Reading a nanobody interface through its mutations

The starting design is a 117-residue nanobody modelled against an HTH cro/C1-type domain-containing protein from Bacteroidota. All structures and outcomes here are computed, so experiments could tell a different story.

Target sequence: MKNDKAIKAFGQRVRDLRNSLLLSQEQLANSADIPLSQVGRIERGEVNVTISTIYALSKALNTPIDKLLPLVD

Starting nanobody: QVQLQESGGGLVQPGGSLRLSCAASGSIESYDRVGWYRQAPGKQREPVAISYSGMSPRYAEPVKGRFTISRDNAQNKVYLQMNSLKPEDTAVYYCWLFNLALFRDSWGQGTQVTVSS

Numbering is sequential along each chain, rather than following an antibody scheme. The nanobody sits across a target helix and the loop after it. Its CDR3 residues F103 and W96 lie along the helix, while L100 reaches target T63 and K67. CDR2 and framework residue P47 cover target L21 to L23, and CDR1 residue R33 hydrogen bonds to target S20, T63 and the backbone of L61 and N62.

Each round mutates the parent, the best design so far, which is initially this nanobody.

Q: Round 1 makes M55I+N99D, in CDR2 and CDR3. What happens?

A: The variant is about as likely to bind as the parent, by the model, and is not kept. Binder M55 rests against target N62, a contact the shorter, branched isoleucine gives up. Position 99 has no lasting contact before or after. The N62 contact seems dispensable.

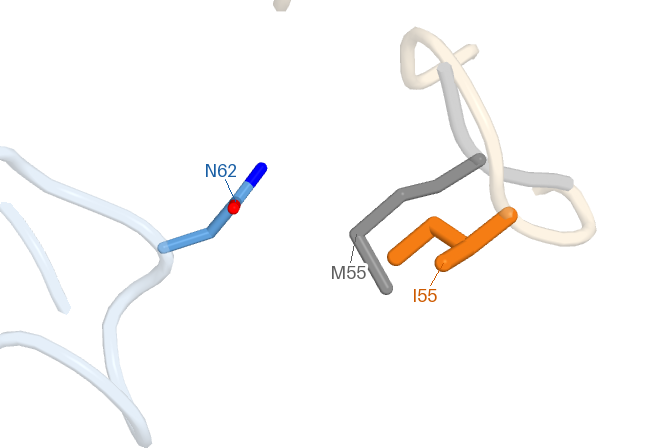
M55I beside target N62, with the old side chain gray, the new one orange and target residues blue. Only one of the repeated predictions is pictured each time, with dashes for its possible hydrogen bonds; only those that persist from model to model count as bonds in the text.

Q: What does D105E, in CDR3, do in round 2?

A: It gives a comparable predicted binder, so the parent stays. The mutation lengthens an acidic side chain, and neither version engages the target. Elsewhere, binder R58 loses its hydrogen bond to the target L21 backbone, at no evident cost here.

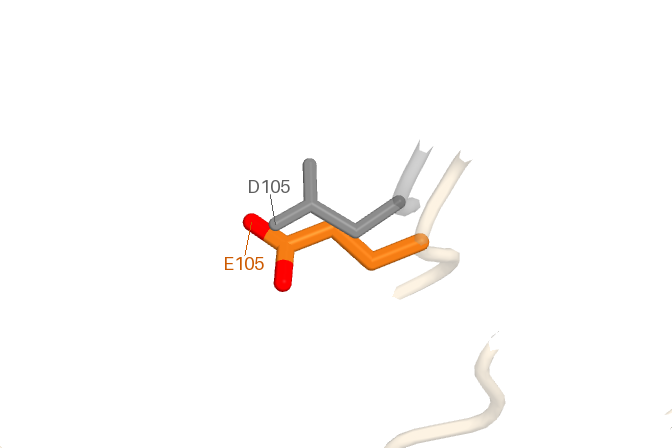
D105E, with no target residue near enough to draw.

Q: Round 3 tries F103L in CDR3. How does it fare?

A: It is a poorer predicted binder and is dropped. Binder F103 spreads its ring over target R13, D16 and L17, whereas the leucine variant cannot be placed reliably. Leucine is also hydrophobic, so the ring's breadth and flatness probably matter.

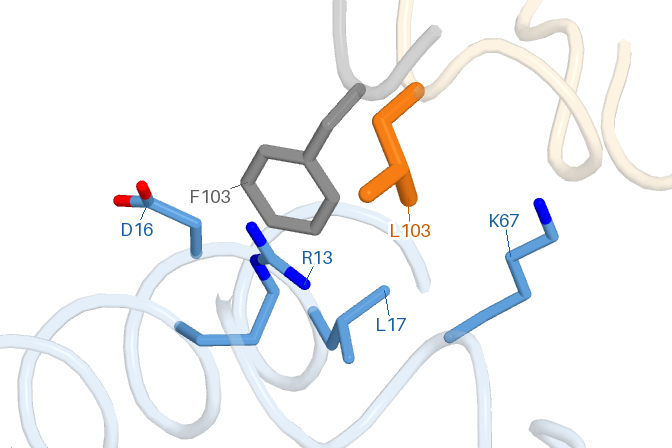
F103L with target R13, D16, L17 and K67.

Q: Round 4 combines E29A in CDR1 with G54D in CDR2. What follows?

A: The result is a far better predicted binder and becomes the parent. Neither position holds a contact before or after, yet the interface adjusts. Binder P47 gains target N19, I50 gains target S20, and Y52 hydrogen bonds to the S20 backbone. Meanwhile, binder R33 releases target L61, N62 and T63. Moving a negative charge or restricting a flexible glycine might reshape the loops, but neither mutation can be credited alone.

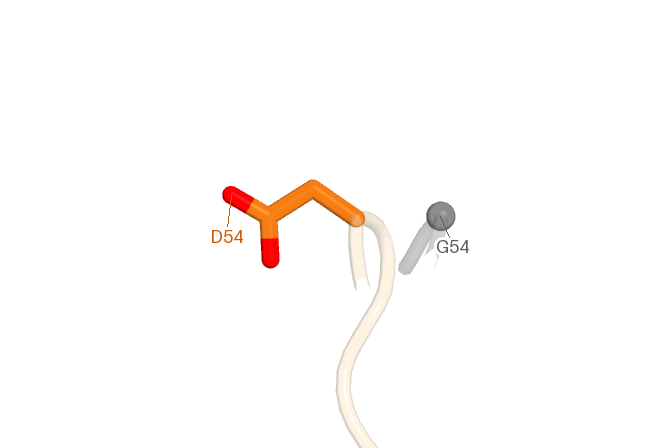
G54D, with the old binder laid onto the new pose and no target residue within drawing range.

Q: How does R33G+F103L, in CDR1 and CDR3, compare in round 5?

A: By the model it is much less likely to bind, and it is discarded. In the parent, R33 hydrogen bonds to target S20 and leans on L21, while F103 covers target R13 and L17. The variant has no dependable pose. Both mutations remove contacting atoms, and F103L was already costly in the starting design, so glycine's share is uncertain.

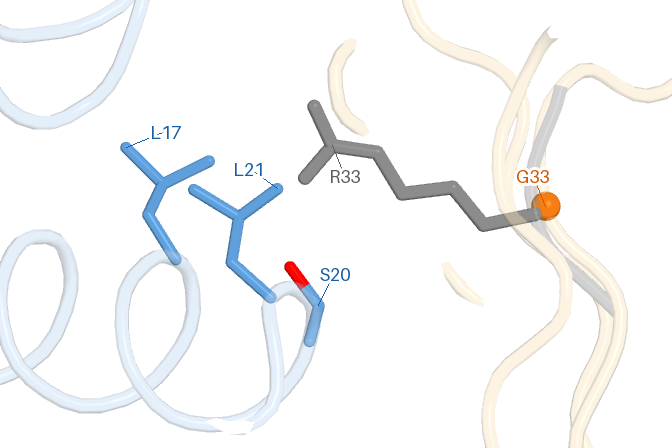
R33G laid onto the parent's pose, with target L17, S20 and L21.

Q: Round 6 makes Y52T+Y59F, both in CDR2. What is the outcome?

A: This is a poorer predicted binder, and the parent remains. Binder Y52 lies against target L21 and bonds to the S20 backbone; threonine only grazes L21. Position 59 brushes target L22 with either ring. Binder R58 also loses its backbone bond. The local changes point toward Y52T, though the pair cannot prove it.

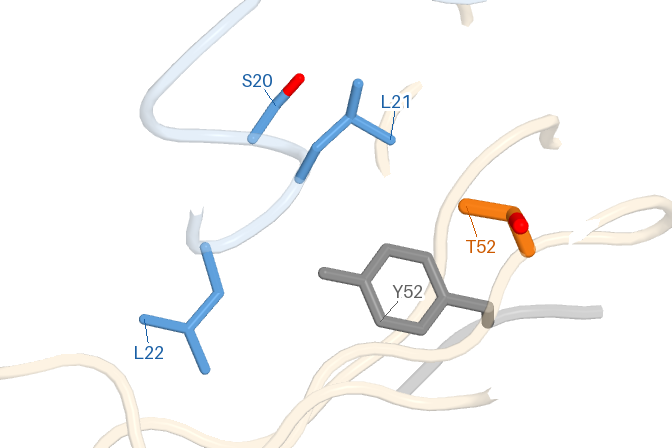
Y52T with target S20, L21 and L22.

Q: What does M55I do alone in round 7?

A: The model finds it no more or less likely to bind, and it is not adopted. Binder M55 now only skims target L21, and isoleucine loses that touch. As in round 1, this methionine appears to contribute little.

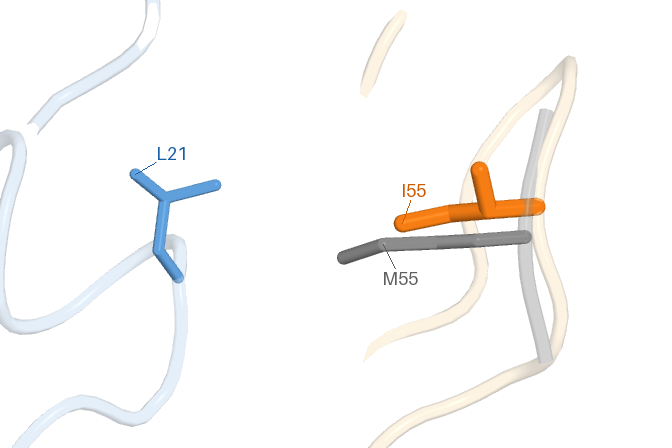
M55I near target L21.

Q: Round 8 pairs Y59M in CDR2 with W96S in CDR3. How does it do?

A: It is a much poorer predicted binder and is set aside. Binder W96 presses against target S20, while Y59 only brushes target L22. The model cannot settle on a pose for the variant. Replacing a large indole with serine could leave a gap beside the helix, although Y59M may also contribute.

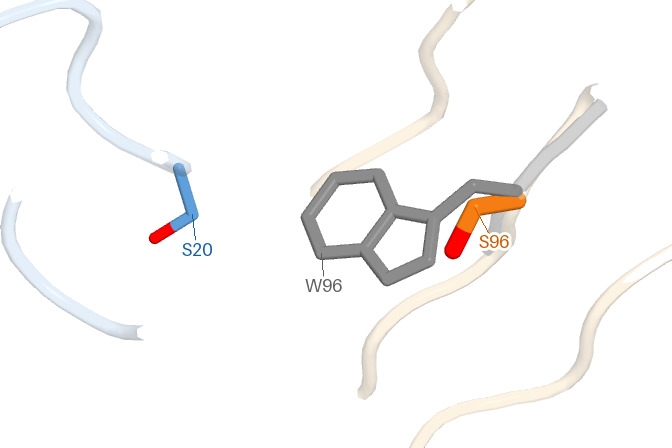
W96S laid onto the parent's pose, with target S20.

Q: What comes of I50Y+Y59W, both in CDR2, in round 9?

A: The variant is far less likely to bind, by the model, and is not kept. Tyrosine at 50 still meets target S20 and L22, and tryptophan at 59 still skims L22. Elsewhere, binder P47 loses target N19, F98 loses target L17, and the A101 backbone loses its bond to target K67. The added bulk may push neighbouring parts of the binder out of place.

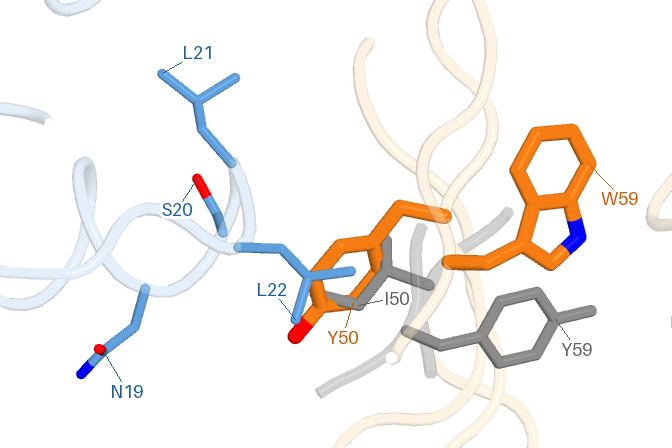
I50Y+Y59W with target N19, S20, L21 and L22.

Q: Round 10 applies D105E to the current parent. What happens?

A: It gives a better predicted binder and becomes the parent, joining E29A+G54D. Neither acid at position 105 has a lasting target contact, so the contacts do not explain the gain. The same mutation was neutral in round 2, suggesting that its effect depends on the surrounding sequence.

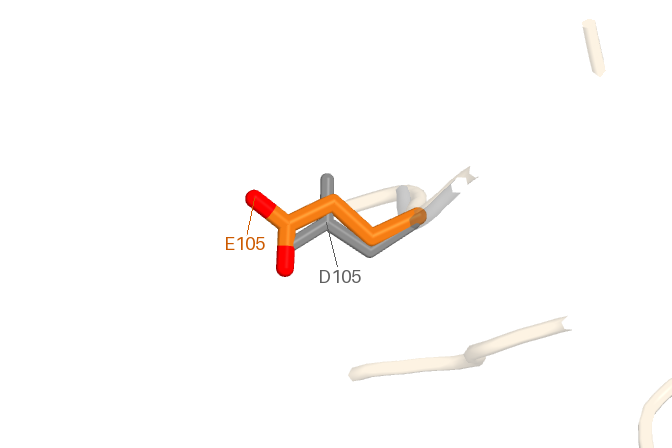
D105E, with no target residue close enough to show.

Q: How does Y52T+F103Y, in CDR2 and CDR3, fare in round 11?

A: The model rates it less likely to bind, so it is dropped. Tyrosine at 103 keeps target R13 and L17 and adds a hydrogen bond to R13. Threonine at 52 again loses the target S20 bond and most contact with L21. Those losses may outweigh the new bond, but the separate effect of F103Y is unknown.

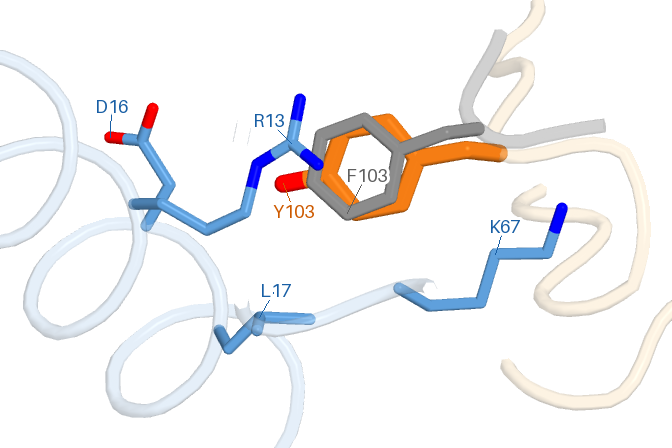
F103Y with target R13, D16, L17 and K67.

Q: Round 12 makes F98L+L100N within CDR3. What results?

A: A far poorer predicted binder results, and the parent stands. Binder F98 lies against target L17, and L100 lightly touches target L17, N62, T63 and K67. The pose shifts, with both replacements meeting target N62 and binder R33 losing its bond to target S20. Less hydrophobic cover over L17 is a plausible cause, which either mutation could supply.

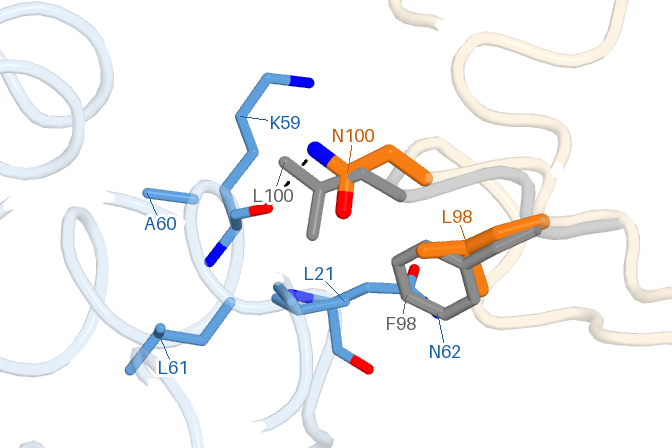
F98L+L100N, with the old binder laid onto the new pose, near target L21, K59, A60, L61 and N62.

Q: What does R33Y, in CDR1, do in round 13?

A: It makes the design much less likely to bind, by the model, and is not retained. Arginine bonds to target S20 while lying along L21; with tyrosine, no reliable pose emerges. Since glycine in round 5 also accompanied a lost pose, this site probably needs arginine's flexible reach and hydrogen bond donors more than mere bulk.

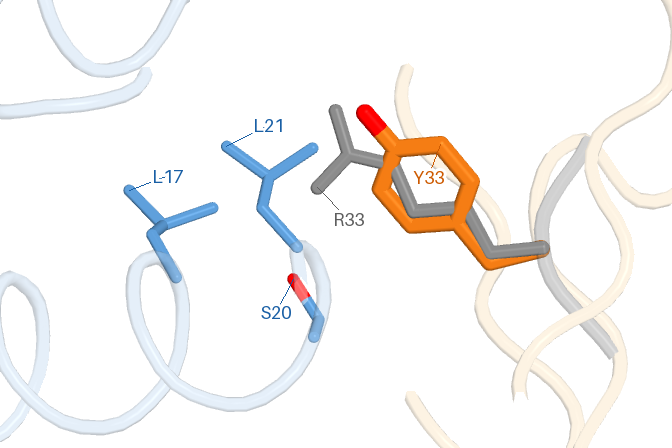
R33Y laid onto the parent's pose, with target L17, S20 and L21.

Q: Round 14 tests R58L in CDR2. How does it compare?

A: It is a much poorer predicted binder and is discarded. Binder R58 lies against target L22 and bonds to the L21 backbone. Leucine meets target L22 and L23 but cannot donate that bond. The pose shifts, and binder R33 and I50 lose their contacts with target S20. Arginine seems to help position the binder in a way that hydrophobic contact alone cannot.

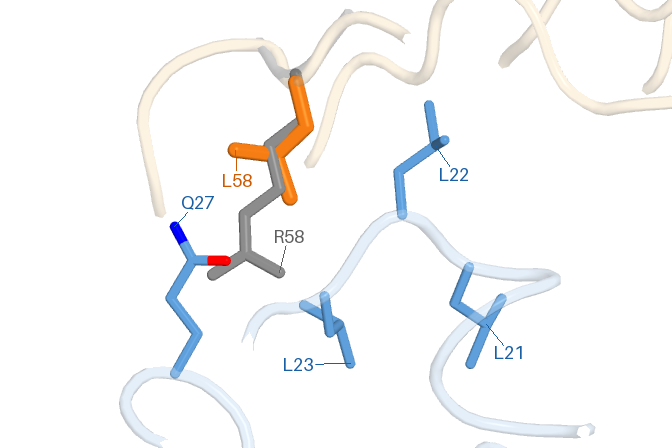
R58L, with the old binder laid onto the new pose, near target L21, L22, L23 and Q27.

Q: What is the effect of Y52L, in CDR2, in round 15?

A: The model finds it far less likely to bind, so the parent stays. Leucine keeps contact with target L21 but has no hydroxyl for the S20 backbone. Binder P47 and I50 lose target N19 and S20 respectively, and R33 returns to target L61, N62 and T63. This reverses the rearrangement of round 4, suggesting that tyrosine supports it.

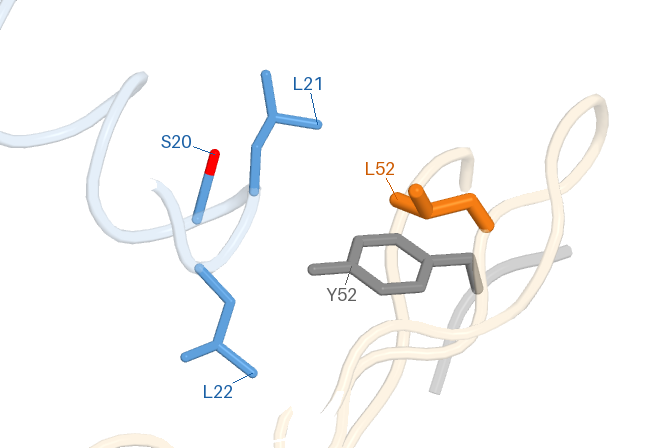
Y52L with target S20, L21 and L22.

Q: Round 16 makes Y52H+Y59V in CDR2. What follows?

A: The variant is a far poorer predicted binder and is not kept. Histidine stays against target L21 but bonds to N62 instead of the S20 backbone, while valine at 59 grazes target L22. Valine's effect is not isolated, but a shorter polar ring apparently cannot reproduce tyrosine's geometry.

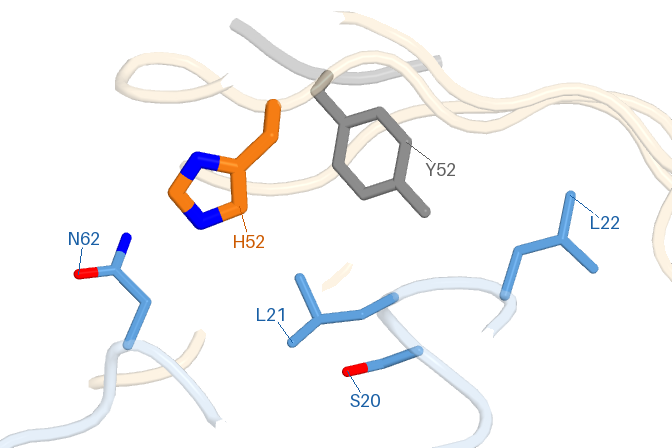
Y52H with target S20, L21, L22 and N62.

Q: How does Y52T+L100I, in CDR2 and CDR3, do in round 17?

A: It is much less likely to bind, by the model, and is set aside. Threonine again lacks the target S20 bond. Isoleucine at 100 rests on target K67, replacing leucine's light, wider contacts. The drop exceeds that of the other Y52T pairs, hinting that L100I adds a cost.

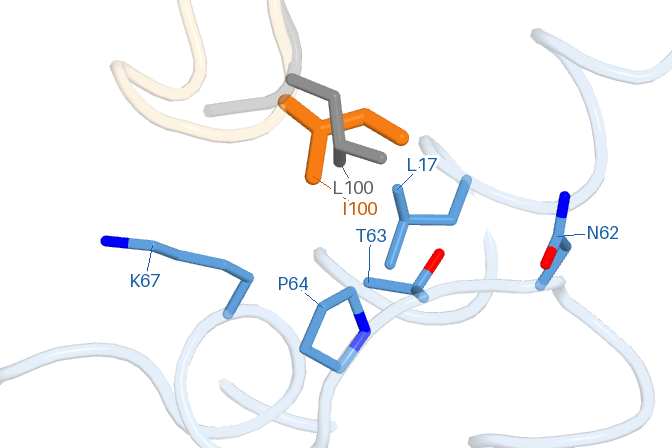
L100I with target L17, N62, T63, P64 and K67.

Q: Round 18 tries R58H+Y59R in CDR2. What is the outcome?

A: This is a much poorer predicted binder, and the parent remains. In the parent, R58 holds the target L21 backbone and L22, which Y59 also brushes. The variant cannot be placed with confidence, so an arginine one position along does not appear to substitute.

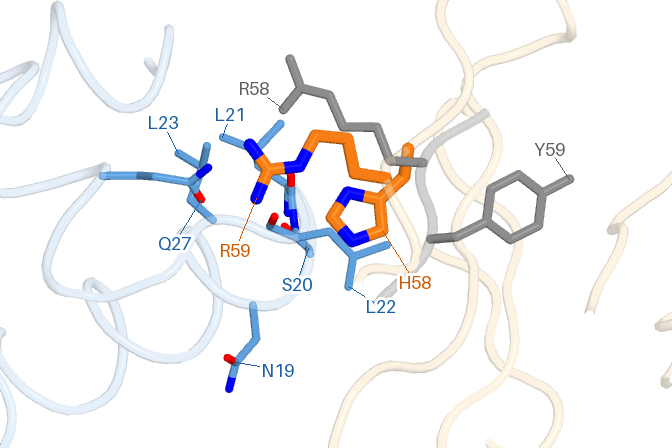
R58H+Y59R laid onto the parent's pose, with target N19, S20, L21, L22, L23 and Q27.

Q: What does R58H do alone in round 19?

A: By the model it is far less likely to bind, and it is dropped. Again no dependable pose appears, so R58H is enough to produce a loss like that of round 18. Histidine is shorter and usually neutral and, like leucine, probably cannot replace arginine's bond to the target L21 backbone.

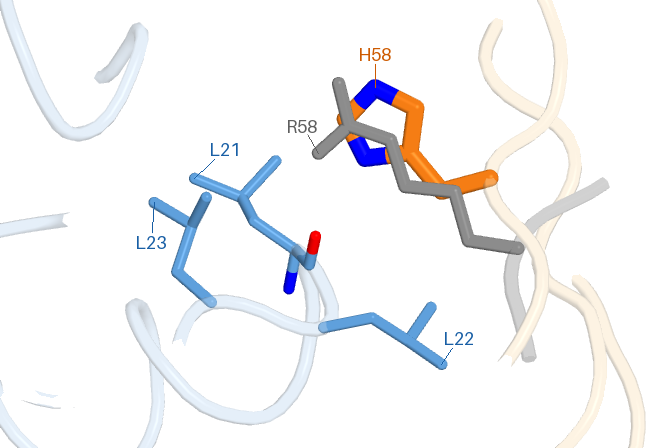
R58H with target L21, L22 and L23.

The best design overall is the round 10 parent, E29A+G54D+D105E. It is a far better predicted binder than the start, with a moderately confident modelled interface.

Final sequence: QVQLQESGGGLVQPGGSLRLSCAASGSIASYDRVGWYRQAPGKQREPVAISYSDMSPRYAEPVKGRFTISRDNAQNKVYLQMNSLKPEDTAVYYCWLFNLALFRESWGQGTQVTVSS

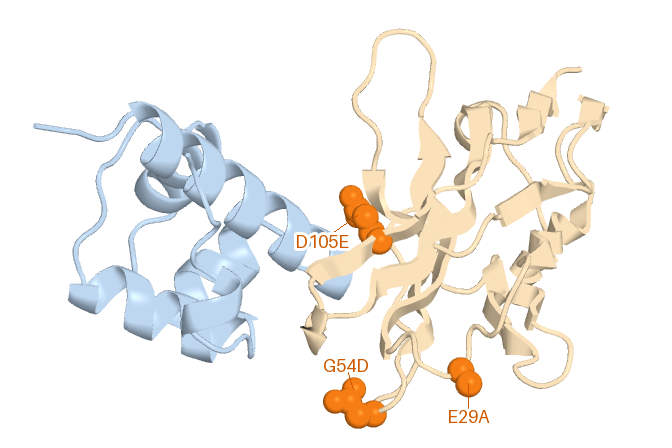
The final complex, with the target pale blue, the binder pale orange and side chains that differ from the start as orange spheres.

For this target, the predictions favor a grip centred on S20, L21 and L22, using binder side chains that combine nonpolar contact with long-reaching hydrogen bonds. Single mutations support arginine at 33 for target S20, tyrosine at 52 for the S20 backbone and arginine at 58 for the L21 backbone. They also support phenylalanine over leucine at 103, against target R13 and L17.

Paired mutations give weaker support for keeping compact I50, aromatic W96 and F98, and hydrophobic L100. Binder P47 against target N19 and L22, and the A101 backbone bond to target K67, complete the interface. Position 55 tolerates isoleucine, and the retained A29, D54 and E105 all lie outside direct contact.

The predictions disfavor shortening the anchoring side chains, removing their polar tips or enlarging positions 50 and 59 together. Extra bonds from binder R33 toward target L61 to T63 repeatedly accompany poorer predicted binders, so preserving the fit around target S20 looks more useful than adding contacts there.